# Redesigning an antibody Fv against a DUF732 protein

The starting design is an antibody Fv that sits against a helical surface and the N-terminal tail of its target, a DUF732 domain-containing protein from Kibdelosporangium phytohabitans. The sequence used may be just one domain of that protein. All structures here are models, and their implications for binding are estimates that no experiment has checked.

Target: MLGGGGIANASSQLEATISPATDVIQQDDGQLDPRIEKILNHNETVAAHVAYKAGEASACDFLKKKYGTLAKAACKKLYEAAAVLKDAPAKNQCLRGSSTSHEPYVKFQYVQCK

Starting design: VH: QVQLVQSGAEVKKPGSSVKVSCKASGYDLTDDFFHWVRQAPGQGLEWMGWIYFEYGYTQYNEKFKGRVTITADKSTSTAYMELSSLRSEDTAVYYCARRRGEEIYWGQGTTVTVSS VL: DIQMTQSPSSLSASVGDRVTITCKASQNIDDYLAWYQQKPGKAPKSLISSASNLQSGVPSRFSGSGSGTDFTLTISSLQPEDFATYFCQQYATSPRTFGQGTKVEIK

Predicted structure:
């Protein structure tokens, strides 16, 4: 929709390198360790903001691609969890996605970029 | 009130380029998407792409990738769509549409005719 | 690309009639569907988003329903200003694609 379009092609065009997930421990059963996290770089965080503003479908596609198993929840729940993205990130803010024990099993927040 | 004013009608030869402008009147565009949609005579609507004005992020319909460029000029509050290597089937009315949240405003359309 | 197929291509109706237009997507698009109205020589006007959400300023006689692949736009009591062409549009995936349109004409 012009009023709520997806951004899937733009996310693939960003070519942003995912930072190594040195603090992330993946388990074979698909369950996430409560301490599992992934922090996007600033350019990826701006892209996430744009994807969120483009609408639920766009936000969901972007978040699932960038966060993988952290973003397993249904799109409506994921979109609600990512409400911090309504606001544009400041120049030194980066989007942190981290596992939680309760639905939607992920929390998003802006943190200071390293 | 929000108004979008597009540039005037153009007649072009095959192989040339056209650049259509879409000027938003007098206010902050930091949270706006500008879409470009075209409509050939007697036909339906075809989405060409969008730009998120503040950051210049774009997404294009792959049908037009390589021929379409969407840009924004913050100093004049104007979005542009340029279509190159024009063909007769590119004859259409070209619309810009501004989206802010749930609100959508449309330009008046720009007729582009491609003929020998 | 997701193909959007509208039915019928055109219809004739009288003021006061109930009008139903259908739109079918070639694959699941959840509720990521919009409806537009267009009059001759004019830009399209947004009517409905998210399959059923009426846009601000659109009369309540317009309604939308459906999810997945099958969607409908209903005008409960057709008014003289409703004679126009109606388009559906999906925004689940890129590129955004429109139906071919349904022309609603005066009988």
């Amino acid at each position: 929709m012009l009023g709520g379009g997806g951004i899937a092609n733009a996310s693939s065009q960003l070519e942003a390198t995912i930072s190594p997930a040195t603090d992330v421990i993946q388990q074979d059963d698909g369950q996430l360790d409560p301490r599992i996290e992934k922090i996007l770089n600033h350019n990826e965080t701006v892209a996430a903001h744009v994807a969120y503003k483009a609408g639920e479908a766009s936000a969901c596609d972007f978040l699932k691609k960038k966060y993988g198993t952290l973003a397993k929840a249904a799109c409506k729940k994921l979109y609600e969890a990512a409400a911090v993205l309504k606001d544009a990130p400041a120049k030194n803010q980066c989007l942190r996605g981290s596992s939680t024990s309760h639905e939607p099993y992920v929390k998003f927040q802006y943190v200071q970029c390293k | 009130q929000v108004q979008l004013v597009q540039s005037g009608a153009e007649v072009k030869k095959p192989g040339s380029s056209v650049k259509v402008s879409c000027k938003a009147s007098g206010y902050d565009l930091t949270d706006d998407f500008f879409h470009w949609v075209r409509q050939a005579p007697g036909q339906g609507l075809e989405w060409m792409g969008w730009i998120y004005f503040e950051y210049g992020y774009t997404q294009y319909n792959e049908k037009f990738k390589g021929r379409v460029t969407i840009t924004a000029d913050k100093s004049t509050s104007t979005a542009y769509m340029e279509l190159s290597s024009l063909r007769s089937e590119d004859t259409a009315v070209y619309y810009c549409a501004r989206r802010r949240g749930e609100e959508i405003y449309w330009g008046q359309g720009t007729t582009v005719t491609v003929s020998s | 690309d997701i193909q959007m197929t509208q039915s019928p291509s055109s219809l004739s109706a009288s003021v006061g009639d109930r009008v139903t237009i259908t739109c079918k997507a070639s694959q699941n698009i959840d509720d990521y569907l919009a409806w537009y109205q267009q009059k001759p020589g004019k830009a399209p006007k947004s009517l409905i988003s998210s399959a059923s959400n009426l846009q601000s300023g659109v009369p309540s006689r317009f309604s939308g329903s459906g999810s997945g692949t099958d969607f409908t736009l209903t005008i409960s009591s057709l008014q003289p200003e409703d004679f126009a062409t109606y388009f559906c549009q999906q925004y689940a995936t890129s590129p955004r694609t429109f139906g071919q349109g349904t022309k609603v004409e005066i009988k």

H: and L: mark heavy- and light-chain residues, numbered sequentially along each chain rather than by an antibody scheme. Residues without a prefix belong to the target.

The heavy-chain aromatics H:F33, H:W50, H:Y52, H:Y55 and H:Y57 cover a largely nonpolar patch running from V46 to A54. H:D31 forms a salt bridge with K53, and L:Y32 hydrogen-bonds to E56 while resting against A57. The tail, M1 to G4, lies between the two variable domains.

## Design 1: H:Y55L, H:R99Q and L:Y32R

With H:Y55L in CDR-H2, H:R99Q in CDR-H3 and L:Y32R in CDR-L1, predicted affinity is lower than at the start. The original side chains lie against V46 and H49, bond to the K53 and A54 backbone, and bond to E56, respectively. The variant has no reliable placement, so we cannot read its contacts or single out a cause.

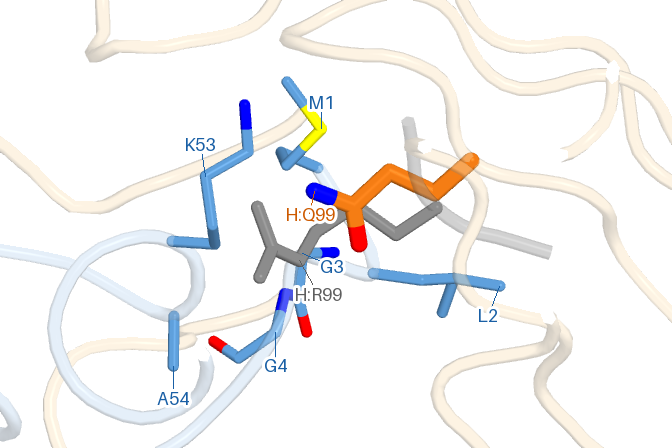
H:R99Q near K53, A54 and M1 to G4, with the old side chain gray, the new one orange and target residues blue. Dashes in these pictures mark polar contacts in a single prediction; the discussion ignores those that don't recur across predictions.

## Design 2: H:R99Q

Taken alone, H:R99Q is predicted to strengthen binding. Glutamine keeps the hydrogen bond to the A54 backbone and gives up the one to K53, while H:I104 and L:Q89 make new contacts with the tail. A shorter, neutral donor may suit a spot so close to the positive charge of K53. This becomes the running best.

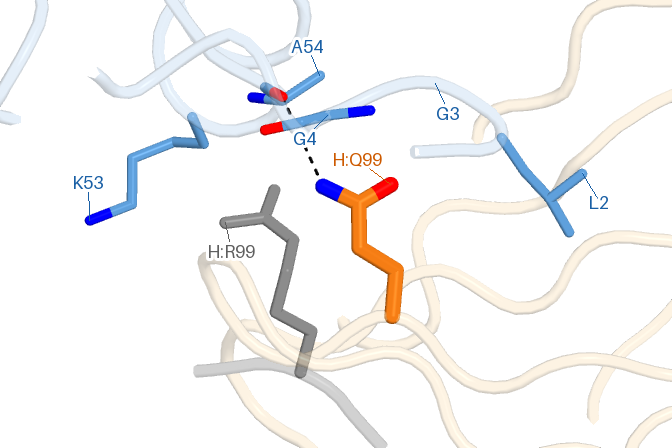
H:R99Q with K53, A54 and L2 to G4.

## Design 3: L:A92F

L:A92F, in CDR-L3, makes a much poorer predicted binder. The alanine only grazes A57 and D61, and with phenylalanine the complex cannot be modeled with confidence. The likely reading is that there is little room for a ring here.

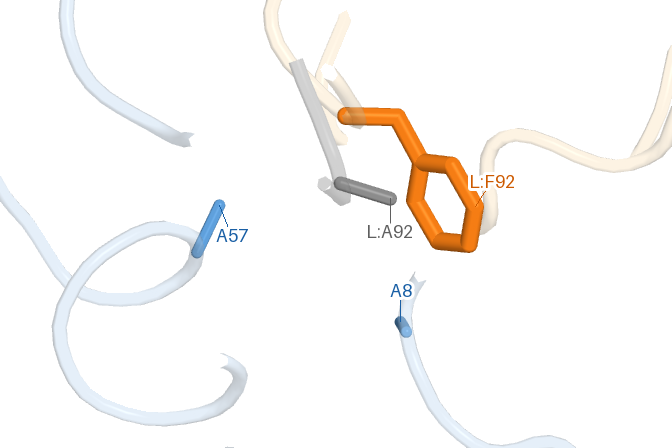
L:A92F with A8 and A57.

## Design 4: H:Y57N, L:A92Y and L:T93V

Combining H:Y57N in CDR-H2 with L:A92Y and L:T93V in CDR-L3 ranks far lower. The changes remove a ring that covers A47 and V50, add bulk beside A57, and delete the threonine hydroxyl that, in the running best, bonds to D61 and K65. Any of these could matter, and the uncertain pose does not separate them.

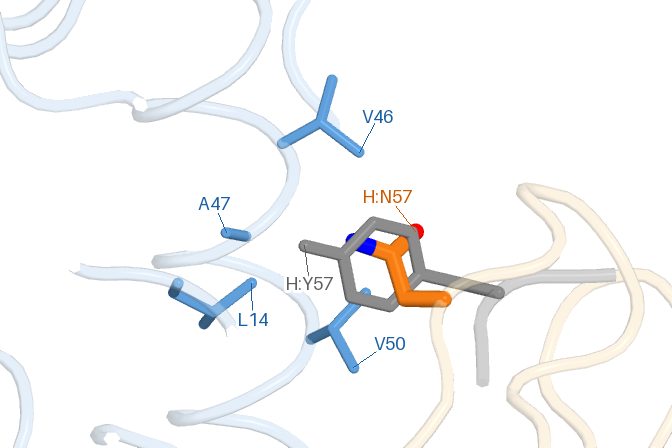
H:Y57N with L14, V46, A47 and V50.

## Design 5: H:F33S

H:F33S, in CDR-H1, is expected to hurt. Phenylalanine spans V50, K53 and A54, whereas serine just reaches A54. The Fv shifts, giving H:W50 a contact with A54 and H:Y55 a hydrogen bond to H49, but losing the H:Q99 backbone bond and some packing around L2. Serine seems too small and polar to cover this patch.

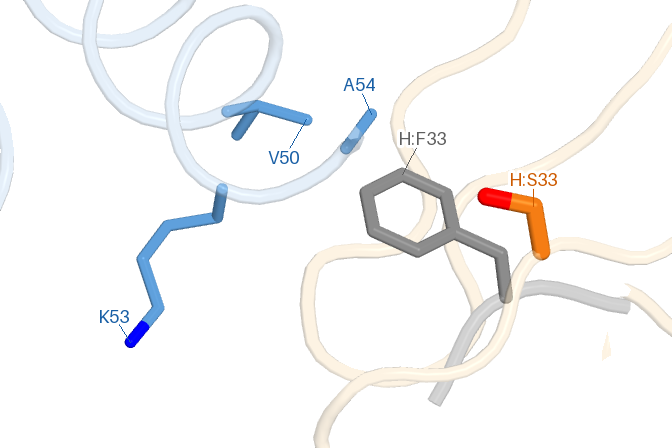
H:F33S with V50, K53 and A54.

## Design 6: H:Y55L, L:A92Y and L:T93V

Predicted affinity is much lower when H:Y55L accompanies L:A92Y and L:T93V. Leucine only brushes V46, H49 and V50, where tyrosine sits snugly, and L:Y92 achieves no more contact than alanine. Valine cannot make the bonds to D61 and K65, and the hold on the tail loosens too. The CDR-L3 pair, shared with design 4, is a suspect, though it is never tested separately.

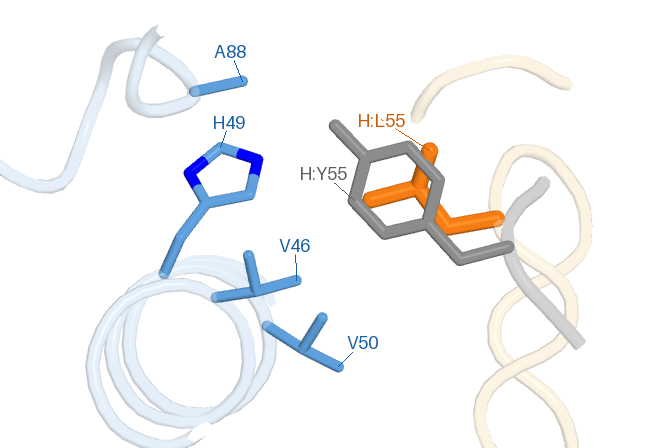
H:Y55L with V46, H49, V50 and A88.

## Design 7: H:Y52F

Removing a CDR-H2 hydroxyl with H:Y52F is predicted to weaken binding. Tyrosine lies against both V50 and K53, while phenylalanine keeps only V50. Contacts with H49, A57 and D61 also drop away elsewhere, so the hydroxyl may extend the ring's reach to the lysine and help seat the whole Fv.

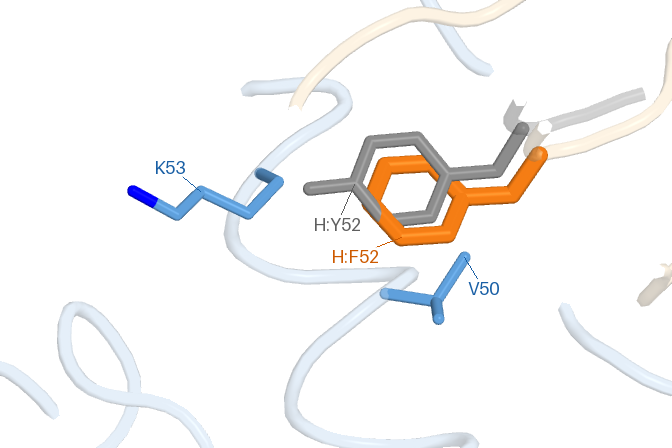
H:Y52F with V50 and K53.

## Design 8: H:W50F

H:W50F, also in CDR-H2, leaves predicted affinity essentially unchanged. Either ring rests against V50, suggesting that the smaller aromatic is enough. At the tail, a contact with M1 appears as others with L2 and G3 disappear. The running best keeps its tryptophan.

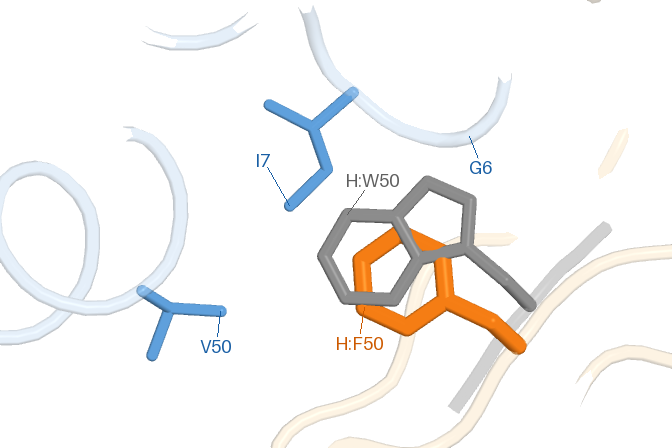
H:W50F with G6, I7 and V50.

## Design 9: H:I104V, L:Y32F and L:A92Q

The design carrying H:I104V in CDR-H3, L:Y32F and L:A92Q ranks far lower. In the running best, H:I104 touches M1 and L2, and L:Y32 bonds to E56 with its ring against E56, A57 and C75. Phenylalanine cannot supply that bond, and glutamine again enlarges L:A92. With no dependable pose, both remain only candidate explanations.

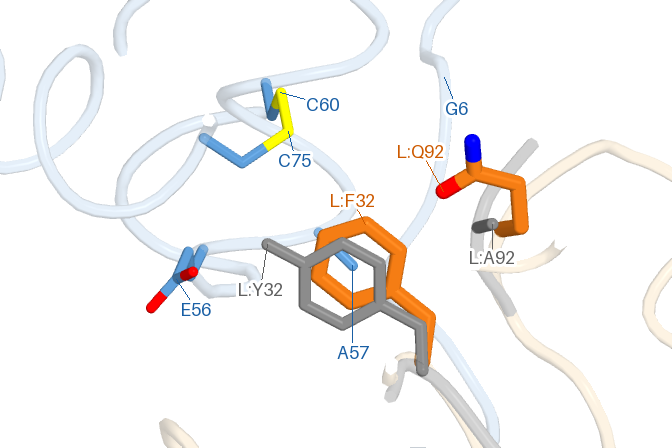
L:Y32F and L:A92Q with G6, E56, A57, C60 and C75.

## Design 10: H:G101I, L:Y32H and L:A34Y

H:G101I in CDR-H3, together with L:Y32H and L:A34Y in CDR-L1, is expected to hurt badly. H:G101 has no consistent target contact and L:A34 only skims M1, so large side chains there might crowd the neighboring loops. Histidine may also fall short of E56. The model settles on no clear arrangement that would test these ideas.

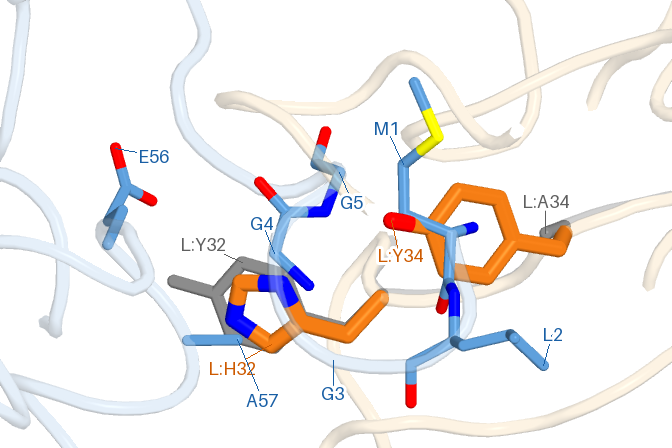
L:Y32H and L:A34Y overlaid on the running best's pose, with M1 to G5, E56 and A57.

## Design 11: L:Y91F

With L:Y91F in CDR-L3, predicted affinity is lower. Tyrosine sits against M1 and A57, but phenylalanine keeps only a glancing contact with A57. Nearby L:T93 loses its bonds to D61 and K65, and L:Y36 leaves L2. The hydroxyl may help position this loop, although it makes no evident hydrogen bond to the target.

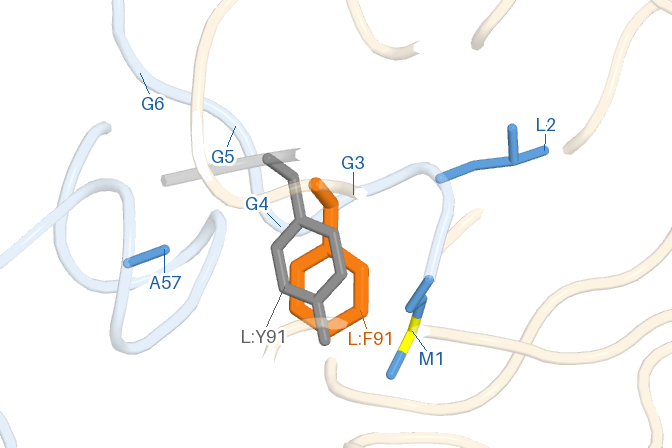
L:Y91F with M1 to G6 and A57.

## Design 12: L:D31N

L:D31N, in CDR-L1, gives a better predicted binder. The aspartate lightly touches K76, and the asparagine has no lasting contact. The pose shifts, H:W50 moves from V50 to A54, and H:I104 and L:Q89 lose some packing with the tail. These contacts do not explain the gain, though less negative charge near a surface bearing E56 and D61 might help. The running best now carries H:R99Q and L:D31N.

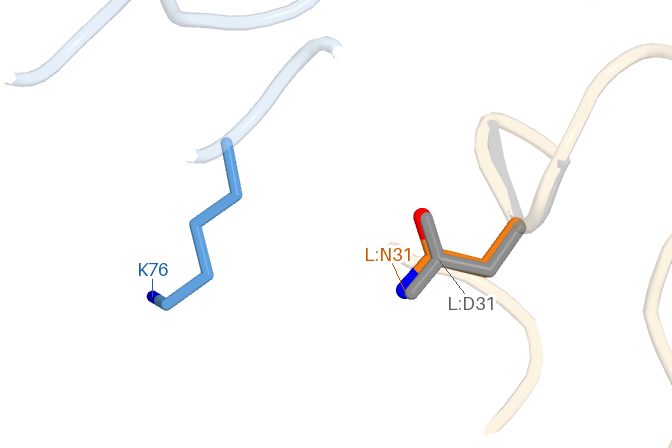
L:D31N with K76.

## Design 13: H:F33Y, L:Y91R and L:S94F

Together, H:F33Y and the CDR-L3 changes L:Y91R and L:S94F are predicted to weaken binding sharply. They add a hydroxyl to the ring covering V50, K53 and A54, replace the ring on A57 with a charge, and add bulk where serine just meets D61 and K65. The variant's placement is too uncertain to apportion the loss.

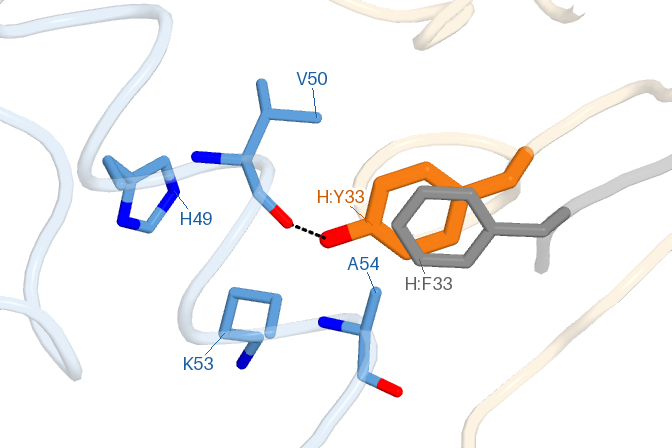
H:F33Y with H49, V50, K53 and A54.

## Design 14: L:A92F

Repeated on the new running best, L:A92F again ranks far lower. Alanine still makes only light contact with A57 and D61, and phenylalanine again yields no trustworthy pose. The same result in both backgrounds supports the idea that this position needs to stay small.

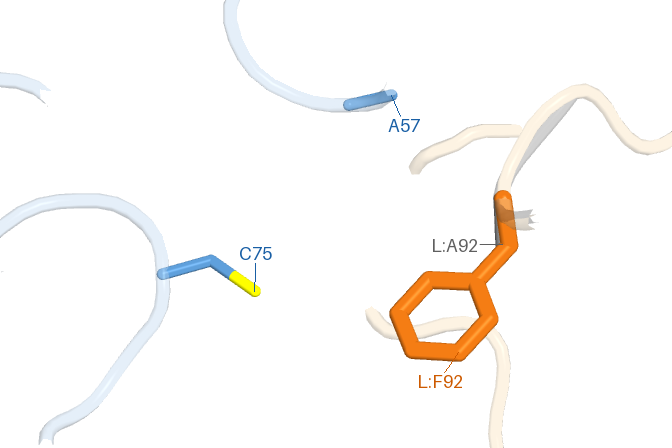
L:A92F overlaid on the running best's pose, with A57 and C75.

## Design 15: H:D31N, L:A92H and L:T93P

H:D31N in CDR-H1, with L:A92H and L:T93P, makes a much poorer predicted binder. Unlike its light-chain namesake, this aspartate forms a salt bridge, to K53, which asparagine cannot. Histidine enlarges L:A92, and proline removes the hydroxyl serving D61 and K65 while constraining the loop. The binding mode is unresolved, leaving each a possible cause.

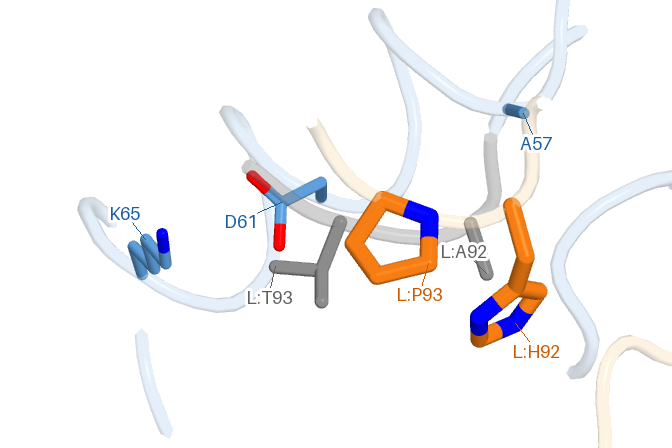
L:T93P and L:A92H with A57, D61 and K65.

## Design 16: H:D31W

On its own, H:D31W is expected to hurt severely. Tryptophan cannot pair with K53 as aspartate does, and no convincing pose emerges. Loss of the salt bridge is a natural inference that also fits design 15, though the indole's bulk could contribute.

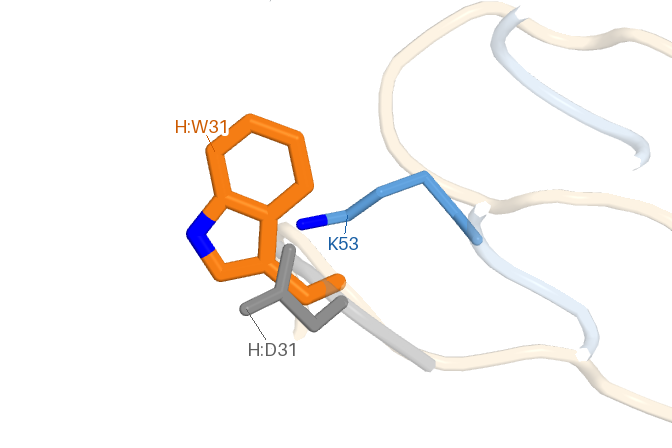
H:D31W overlaid on the running best's pose, with K53.

## Design 17: L:T93W

For L:T93W alone, predicted affinity is much lower. Threonine's hydroxyl can both donate to D61 and accept from K65, whereas the tryptophan variant cannot be placed reliably. Valine, proline and tryptophan all lack that hydroxyl, which suggests that this charged pair needs a compact polar partner.

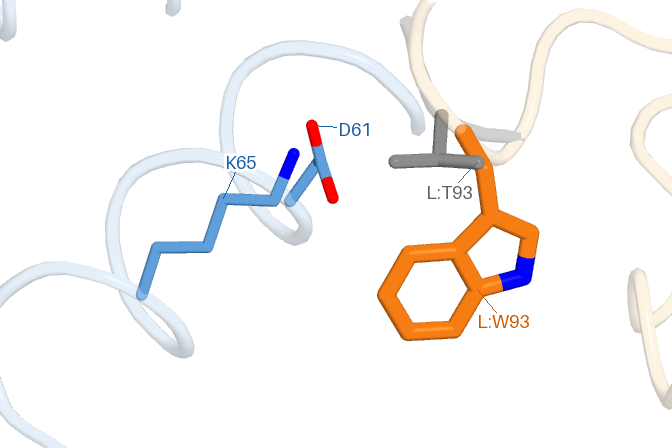
L:T93W overlaid on the running best's pose, with D61 and K65.

## Design 18: H:Y55L, H:I104V and L:S94A

The combination of H:Y55L, H:I104V and L:S94A ranks higher. Leucine trades close packing on V46, H49 and V50 for light contact, neither isoleucine nor valine at H:104 steadily touches the target, and alanine grazes D61 where serine also reaches K65. The pose shifts, perhaps because smaller side chains let the Fv settle differently, but the contacts do not account for the gain or credit any single change. All three are kept, so the earlier losses involving H:Y55L and H:I104V may reflect their companions or the background.

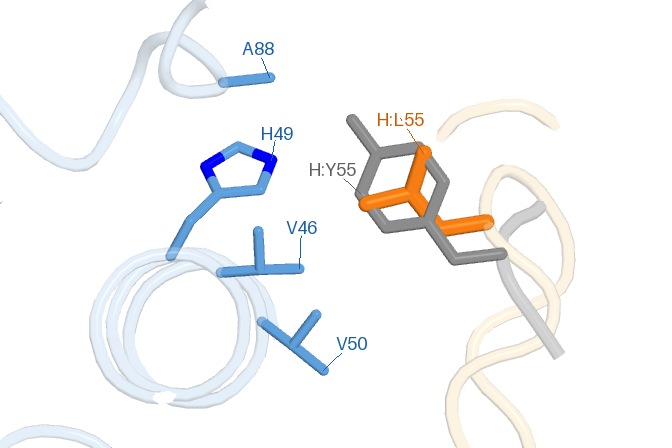
H:Y55L with V46, H49, V50 and A88.

## The resulting design

Design 18 is the best overall, carrying H:Y55L, H:R99Q, H:I104V, L:D31N and L:S94A. Its predicted affinity is far higher than at the start, and its interface is modeled with confidence.

Final design: VH: QVQLVQSGAEVKKPGSSVKVSCKASGYDLTDDFFHWVRQAPGQGLEWMGWIYFELGYTQYNEKFKGRVTITADKSTSTAYMELSSLRSEDTAVYYCARQRGEEVYWGQGTTVTVSS VL: DIQMTQSPSSLSASVGDRVTITCKASQNIDNYLAWYQQKPGKAPKSLISSASNLQSGVPSRFSGSGSGTDFTLTISSLQPEDFATYFCQQYATAPRTFGQGTKVEIK

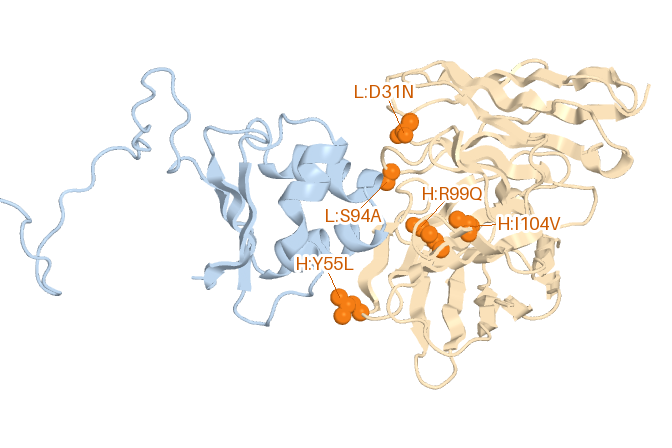
The whole final complex, with the target pale blue, the binder pale orange and side chains that differ from the start as orange spheres.

## What this target wants from a binder

The predictions favor aromatic cover over the helical patch from V46 to A54, supplied by H:F33, H:Y52, H:Y57 and H:W50. Phenylalanine does about as well at H:50, but H:52 prefers tyrosine, as does L:91 against A57. L:Y32 adds a ring against A57 and C75 and a hydroxyl for E56, though it, like H:Y57, is only ever changed alongside other residues.

Around that packing, the models favor well-matched polar groups: an aspartate at H:31 for K53, a threonine at L:93 for D61 and K65, and a neutral glutamine at H:99 for the A54 backbone. Asparagine is preferred to aspartate at L:31, for reasons that are less clear.

The predictions argue against enlarging L:A92, shrinking H:F33 to serine, or trading the polar groups of H:D31 and L:T93 for bulk. They give little reason to pursue the N-terminal tail, which is absent from the final design's main contacts.